The target is the ribonuclease P protein component from Candidatus Fermentithermobacillaceae.

Target sequence: MSRGRIPAPSYSKVYKQGRSVANRYLVLYFLSDDAVKMGVSVSARLGKATQRNKIRRRVKEAFRHLGPSATGGGQFAFIARKKAREATYEEIEKAVRDLVRRMNP

Starting nanobody (VHH) sequence: QVQLVETGGGLVQPGGSLRLSCTASGFDFKYFSMNWVRQAPGKGLEWLSLIDDDDSETSYADSVKGRFTISRDNAKNTLYLQMNSLQPDDTAVYFCARSFDEYGDHEGLNNAHWGQGTQVTVSS

Modelled complex:
Amino acid sequence: MSRGRIPAPSYSKVYKQGRSVANRYLVLYFLSDDAVKMGVSVSARLGKATQRNKIRRRVKEAFRHLGPSATGGGQFAFIARKKAREATYEEIEKAVRDLVRRMNP
Amino acid sequence: QVQLVETGGGLVQPGGSLRLSCTASGFDFKYFSMNWVRQAPGKGLEWLSLIDDDDSETSYADSVKGRFTISRDNAKNTLYLQMNSLQPDDTAVYFCARSFDEYGDHEGLNNAHWGQGTQVTVSS
């Protein structure tokens, strides 16, 4: 199962047609697919570029740690919520796992 | 399936008031920021207001500050817009929208889920 980033034109499709779930830290939009792709959106209003990149890296790392058997196939678009700015890595990891579990029970 | 249904539009005289409602279903309403947007005849979309997921923060476009109040009732999955001091320029179709993030910028609305809209006409 191949893994990659969601291409820019595909984000709109995932947001509009995909299923969505949320918790305190993140929103996840999901659209079923054979390949695994993921992306992380962090609004410019959430902080400076360095803080936004930190959040992106943490979500990506947490997703990577789940492995392909836990995620299944699909396009996973994560949106950072305001509380993600102050979250620890452990909190982000639990948030990612929670949302992915809810999409692939 | 995400569903948003606006009600409460109608004809009102200048200076009057209306309260719009938007009933949401198909998602966990309390975790999503909600917006009001309008489209006047022959014009583009104008963002009006946002309320975040716990109704502790709101924001407004300059054109409606002080006249419009956004609120939500998470127990009823309902978003509200109280509109006071209405003028003919407020005539428009009003939409509620679930933005894909917690911010009221136009980027967030490009990928939002939208309702069907409710007509507000301000006329003597």

All structures and effects described here come from a structure prediction model, so real binding may differ.

The first mutant carries p.Glu102Asp in the binder's CDR3 (numbering runs sequentially along each chain, with no antibody scheme). The starting design cannot be placed reliably on the target, so Glu102 has no contacts to report. With p.Glu102Asp applied, binding is predicted to improve, and this mutant becomes the current lead. Asp102 lies against target Arg81 and Lys82, forming a salt bridge with the arginine and a hydrogen bond to the lysine's backbone. Aspartate keeps the negative charge but is one methylene shorter, which may hold the carboxylate more steadily against this basic patch.

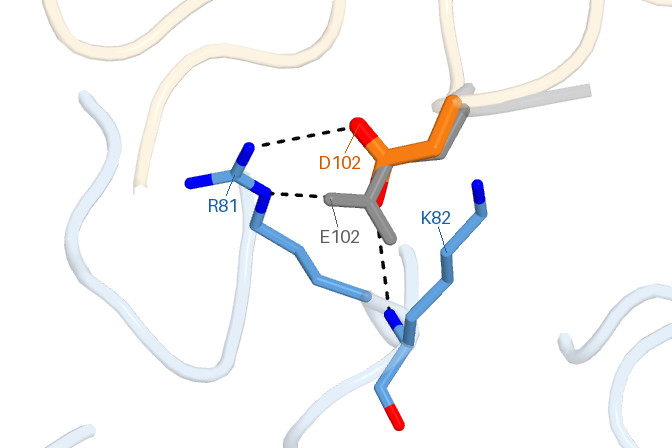
Binder p.Glu102Asp beside target Arg81 and Lys82, with the old side chain in gray, the new one in orange and target residues in blue. These views use one predicted model apiece and draw its polar contacts as dashes; some don't hold up in repeat predictions, and the text doesn't count them.

The next mutant combines p.Ser99Gly and p.Phe100Tyr in CDR3. In the lead, Ser99 only grazes target Tyr29, while Phe100 rests on target Tyr15, Tyr29 and Ile79 and hydrogen-bonds to Tyr29 through its own backbone. The double change is expected to hurt binding badly, so the lead stands. No dependable pose emerges. Glycine may loosen the loop, or the added hydroxyl may fit poorly in a largely hydrophobic site, but the two effects cannot be separated.

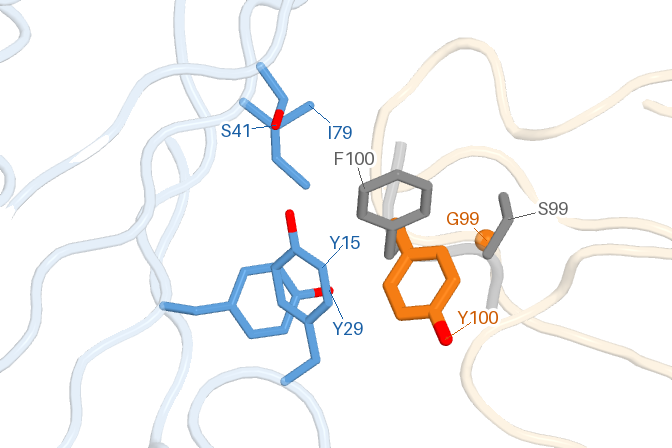
Binder p.Phe100Tyr and p.Ser99Gly with target Tyr15, Tyr29, Ser41 and Ile79.

Another pair is p.Phe32Gln in CDR1 and p.Asp102His in CDR3. Binder Phe32 covers the target strand residues Ser20, Ala22 and Val27, and Asp102 holds target Arg81 and Lys82. This variant is modelled as a far weaker binder than the current lead and is dropped. Its placement is uncertain. It gives up both an aromatic packing surface and a salt-bridging charge, and either loss could be responsible.

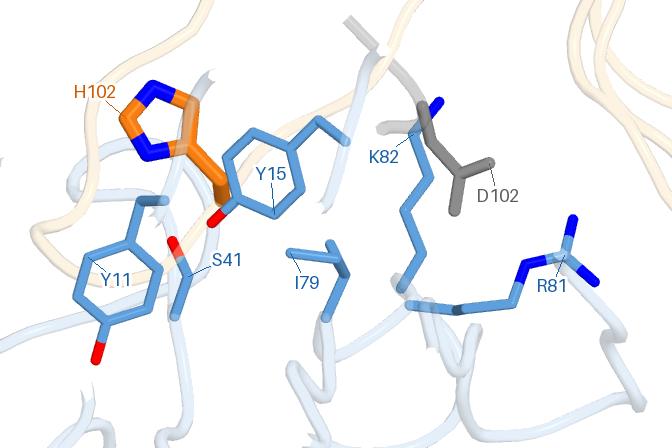
Binder p.Asp102His, laid onto the earlier design's pose, with target Tyr11, Tyr15, Ser41, Ile79, Arg81 and Lys82.

On its own, p.Asp102Gly removes the binder side chain that pairs with target Arg81 and reaches the backbone of Lys82. With this substitution applied, predicted binding is reduced, and Asp102 stays. The model no longer settles on a pose. Glycine can replace neither of the carboxylate's interactions, and it probably makes the loop more mobile too.

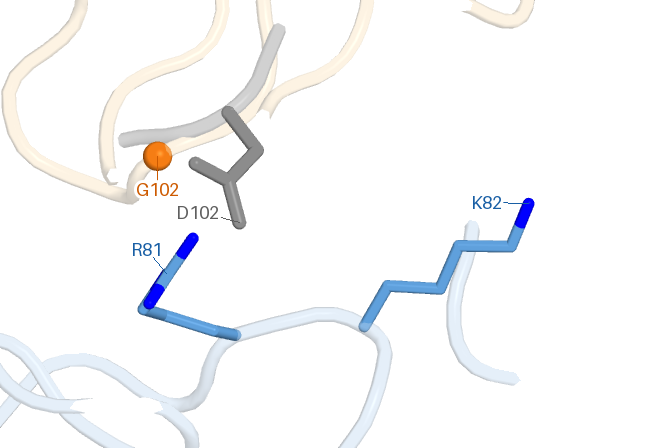
Binder p.Asp102Gly with target Arg81 and Lys82.

Further along CDR3, p.Asn111Gly replaces a residue that hydrogen-bonds to target Ser12 and leans on the helix residue Tyr15. The change is predicted to hurt binding and is not kept. There is no trustworthy pose to inspect, but lost contacts and added backbone freedom are both plausible causes.

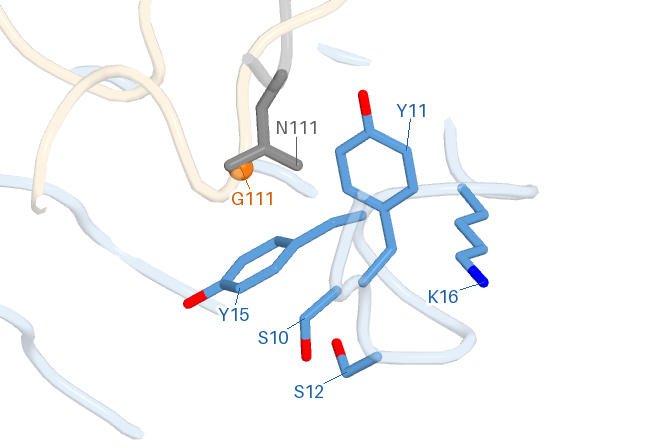
Binder p.Asn111Gly with target Ser10, Tyr11, Ser12, Tyr15 and Lys16.

The substitution p.Asp102Trp puts an indole where the binder's carboxylate meets target Arg81 and Lys82. This variant is computed to be a much weaker binder than the current lead, which is retained. It cannot be positioned with confidence. A large neutral ring cannot form the salt bridge, and it may not fit where aspartate approaches the target backbone.

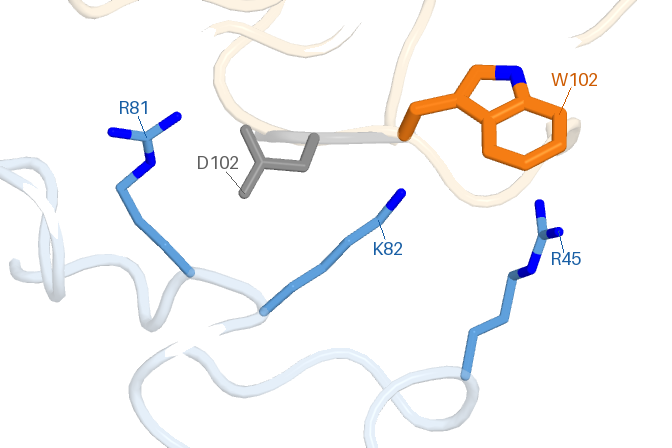
Binder p.Asp102Trp, superimposed on the earlier design's pose, with target Arg45, Arg81 and Lys82.

In CDR1, p.Tyr31Ile changes a residue that sits against target Ala22 and Asn23 and whose backbone hydrogen-bonds to target Arg81. With isoleucine in place, binding is expected to fall sharply, so Tyr31 remains. The mutant has no well-defined binding mode. My inference is that hydrophobicity alone is insufficient here: a beta-branched side chain lacks the flat face of a ring and may also disturb the local backbone.

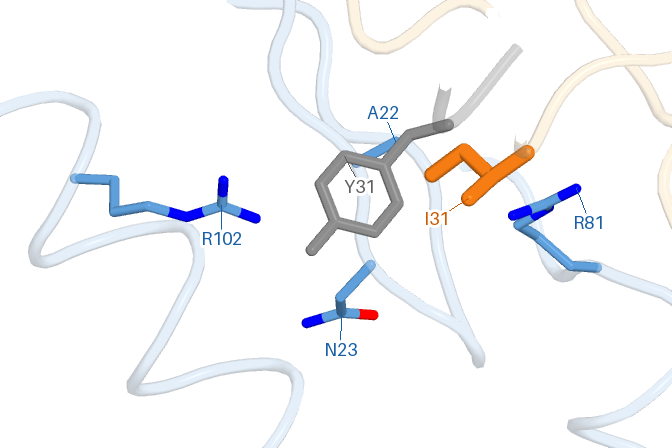
Binder p.Tyr31Ile with target Ala22, Asn23, Arg81 and Arg102.

Back in CDR3, p.Tyr103Arg replaces a ring that nestles against target Ser43, Arg45 and Lys82. The change severely hurts predicted binding and is discarded. No reliable contacts can be assigned to the arginine. A likely problem is that it brings a positive charge between two basic target residues while giving up aromatic packing.

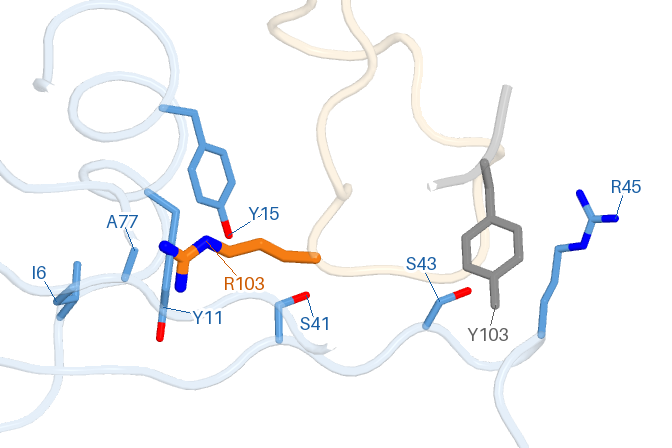
Binder p.Tyr103Arg, laid onto the earlier design's pose, with target Ile6, Tyr11, Tyr15, Ser41, Ser43, Arg45 and Ala77.

In CDR2, p.Asp52Asn swaps an acid for its amide at a position that forms a salt bridge with target Lys82. This variant is predicted to be a stronger binder than the current lead and takes its place, carrying both Asn52 and Asp102 forward. Asn52 makes no persistent contact with the target, so the contacts do not explain the gain. One possibility is that, in this background, removing a charge eases repulsion within the binder's very acidic CDR2.

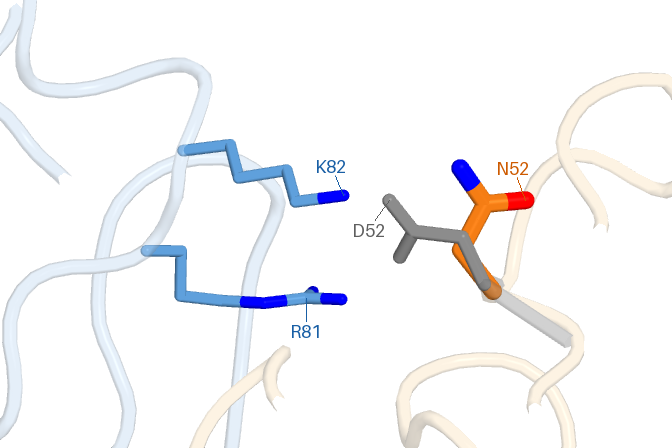
Binder p.Asp52Asn with target Arg81 and Lys82.

On the new lead, p.Asp102Glu restores the starting residue at the position gripping target Arg81 and Lys82. With it applied, modelled binding is reduced, and aspartate is kept. Glu102 makes the same packing contacts, salt bridge and hydrogen bond. Elsewhere, binder Asp28 gains a salt bridge to target Arg102 and binder Tyr31 meets target Arg81, while binder His113 loses its hydrogen bond to the backbone of target Lys16. These contacts do not readily account for the decline, though the longer side chain may cost more to hold in the same geometry.

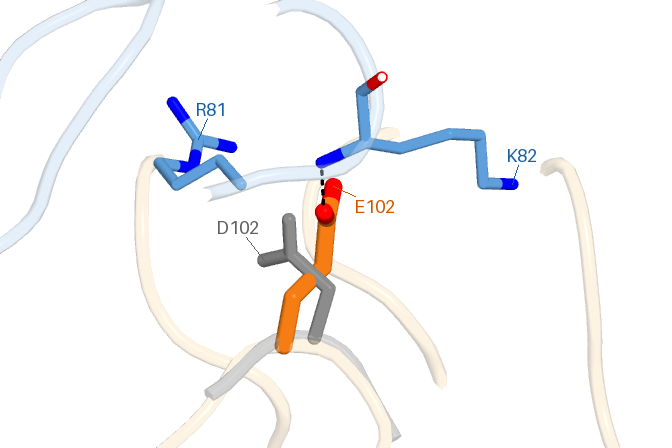
Binder p.Asp102Glu with target Arg81 and Lys82.

The next mutant joins p.Asp54Tyr in CDR2 with p.Asp101Glu in CDR3. Both aspartates make only glancing contact, Asp54 with target Lys83 and Asp101 with target Ser43 and Ile79. Together the changes are expected to hurt binding greatly, and neither is adopted. The pose becomes unreliable. Tyrosine removes a negative charge near a basic surface and glutamate lengthens a side chain in the central loop, so either or both could be at fault.

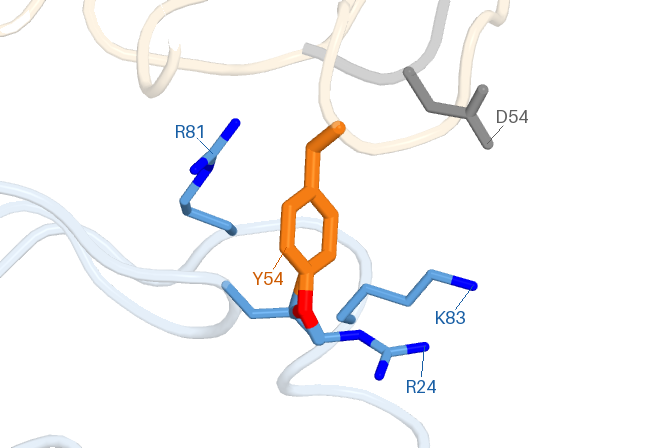
Binder p.Asp54Tyr with target Arg24, Arg81 and Lys83.

With p.Asp102Asn, an amide of similar size replaces the binder carboxylate that engages target Arg81 and Lys82. The variant is a weaker binder than the current lead in the prediction, so it is set aside. Asn102 merely brushes target Val27 and Arg81, without the salt bridge or the hydrogen bond to Lys82. Binder Asp28, Tyr31 and His113 change contacts just as they do with glutamate. Taken together, the two mutants suggest that this position needs both negative charge and short reach.

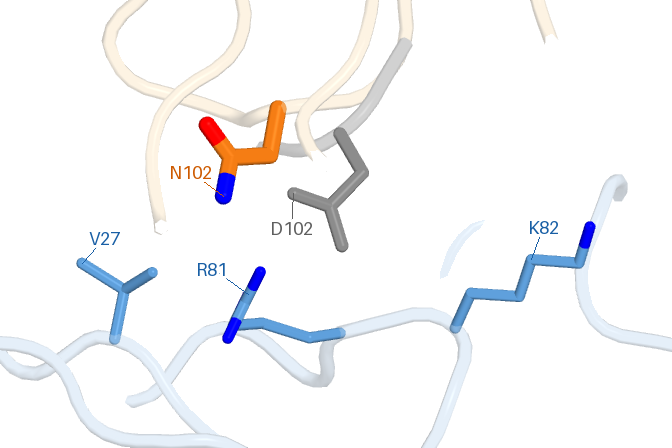
Binder p.Asp102Asn with target Val27, Arg81 and Lys82.

Next door, p.Asp101Ser alters the binder residue that lightly touches target Ser43 and Ile79. With serine there, binding is predicted to weaken, and the lead is unchanged. Ser101 has no stable target contact. Two hydrogen bonds also disappear, one from the binder's Phe100 backbone to target Tyr29 and one from binder His113 to the target's Lys16 backbone. Asp101 may therefore help shape CDR3, besides adding favorable charge.

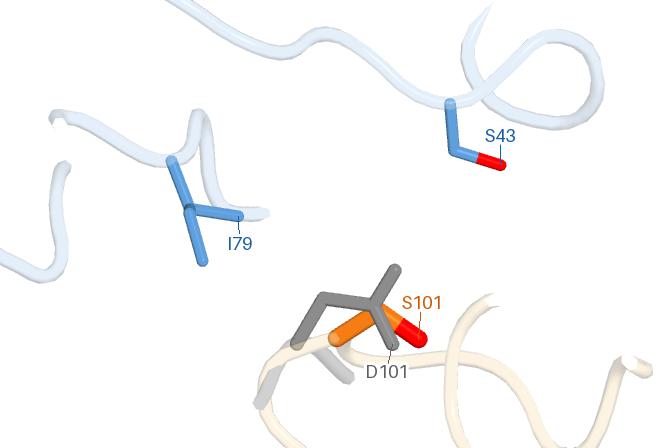
Binder p.Asp101Ser with target Ser43 and Ile79.

Two CDR3 substitutions now come together, p.Tyr103Trp and p.Asn111Phe. Tyr103 lies against target Ser43, Arg45 and Lys82, while Asn111 hydrogen-bonds to target Ser12 and contacts Tyr15. The combined change helps predicted binding by a large margin, and this mutant becomes the current lead.

Trp103 keeps the tyrosine's partners and adds target Leu46 and Arg81. It also hydrogen-bonds to the backbone of target Ala80, and its own backbone bonds to Arg45. Phe111 only skims target Lys16. The pose shifts as well: binder Asp28 gains a hydrogen bond to the target's Ala22 backbone and a salt bridge with target Arg102, and binder Tyr31 trades its backbone hydrogen bond to target Arg81 for packing against it. Binder Phe100 leaves target Ile79, and binder His113 loses its bond to target Lys16. The indole, with its broader face and NH donor, is a tempting explanation, but neither substitution is tested alone, so the credit belongs to the pair.

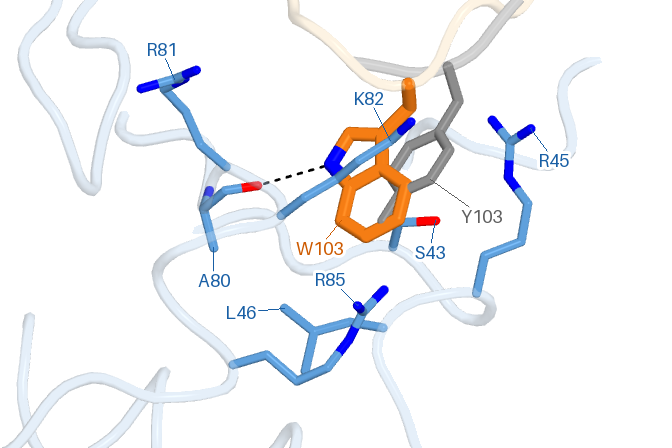
Binder p.Tyr103Trp with target Ser43, Arg45, Leu46, Ala80, Arg81, Lys82 and Arg85.

Another mutant shortens two acids, with p.Glu57Asp in CDR2 and p.Glu107Asp in CDR3. Glu57 forms a salt bridge with target Lys82, and Glu107 rests on target Met1 and hydrogen-bonds to its backbone. The variant is essentially no different from the current lead in computed binding, so both glutamates stay. Asp57 preserves the salt bridge, whereas Asp107 loses steady contact. The interaction with the target's N-terminus probably contributes little.

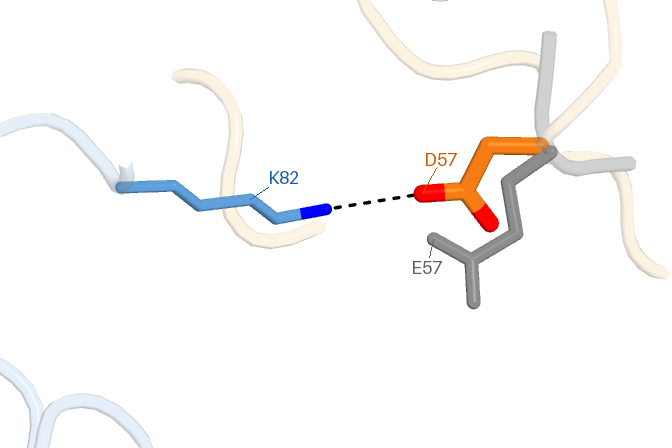
Binder p.Glu57Asp with target Lys82.

The substitution p.Asn52Asp returns the charge to a CDR2 residue that now just reaches target Lys82. The change is predicted to be about neutral for binding, and the lead keeps Asn52. Asp52 forms the salt bridge with Lys82 again, to no evident benefit, perhaps because binder Glu57 already pairs with that lysine. The earlier advantage of asparagine seems to depend on the surrounding sequence and pose.

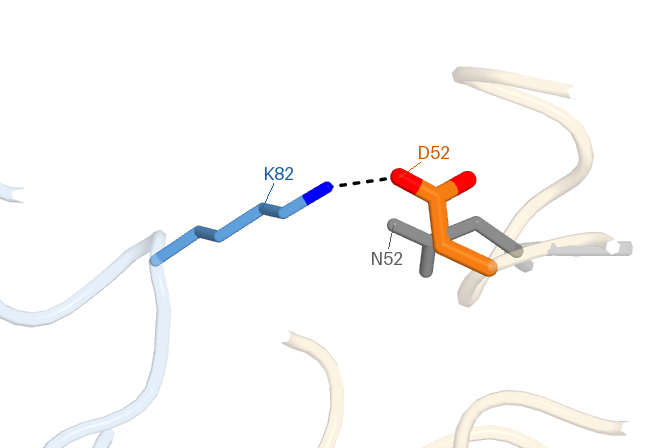
Binder p.Asn52Asp with target Lys82.

The best design overall carries p.Asp52Asn, p.Glu102Asp, p.Tyr103Trp and p.Asn111Phe. It ranks far above the start in predicted binding, although confidence in its modelled interface is only moderate.

Final nanobody sequence: QVQLVETGGGLVQPGGSLRLSCTASGFDFKYFSMNWVRQAPGKGLEWLSLINDDDSETSYADSVKGRFTISRDNAKNTLYLQMNSLQPDDTAVYFCARSFDDWGDHEGLNFAHWGQGTQVTVSS

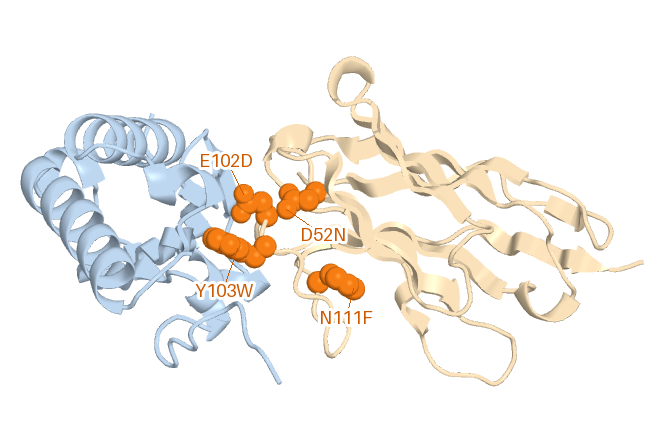
The whole final complex, with the target in pale blue, the binder in pale orange and the side chains that differ from the start as orange spheres.

For this target, the predictions favor a binder that combines well-placed acids with aromatic rings, centered on CDR3. At binder position 102 they favor aspartate, facing target Arg81 and the Lys82 backbone, over glutamate, asparagine, glycine or tryptophan. At position 103 they favor an aromatic residue against target Ser43, Arg45 and Lys82, with the best result coming from Trp103 together with Phe111. More rings cover the target's strands, with binder Tyr31 on Ala22 and Asn23, binder Phe32 on Ala22 and Val27, and binder Phe100 on Tyr29 and the nearby helix residue Tyr15. Of those three, only Tyr31 is tested by a single substitution.

Around this core, the final model pairs binder Asp28, Asp54, Glu57 and Asp101 with target Arg102, Arg81, Lys82 and Arg5, respectively, and binder Arg98 hydrogen-bonds to target Ser20 and Tyr29. The predictions tolerate shorter acids at binder positions 57 and 107 and, in the final background, either asparagine or aspartate at 52, so an extra salt bridge is not automatically a gain. They argue against arginine at 103, isoleucine at 31, serine at 101, glycine at 111, and every tested departure from the short acid at 102.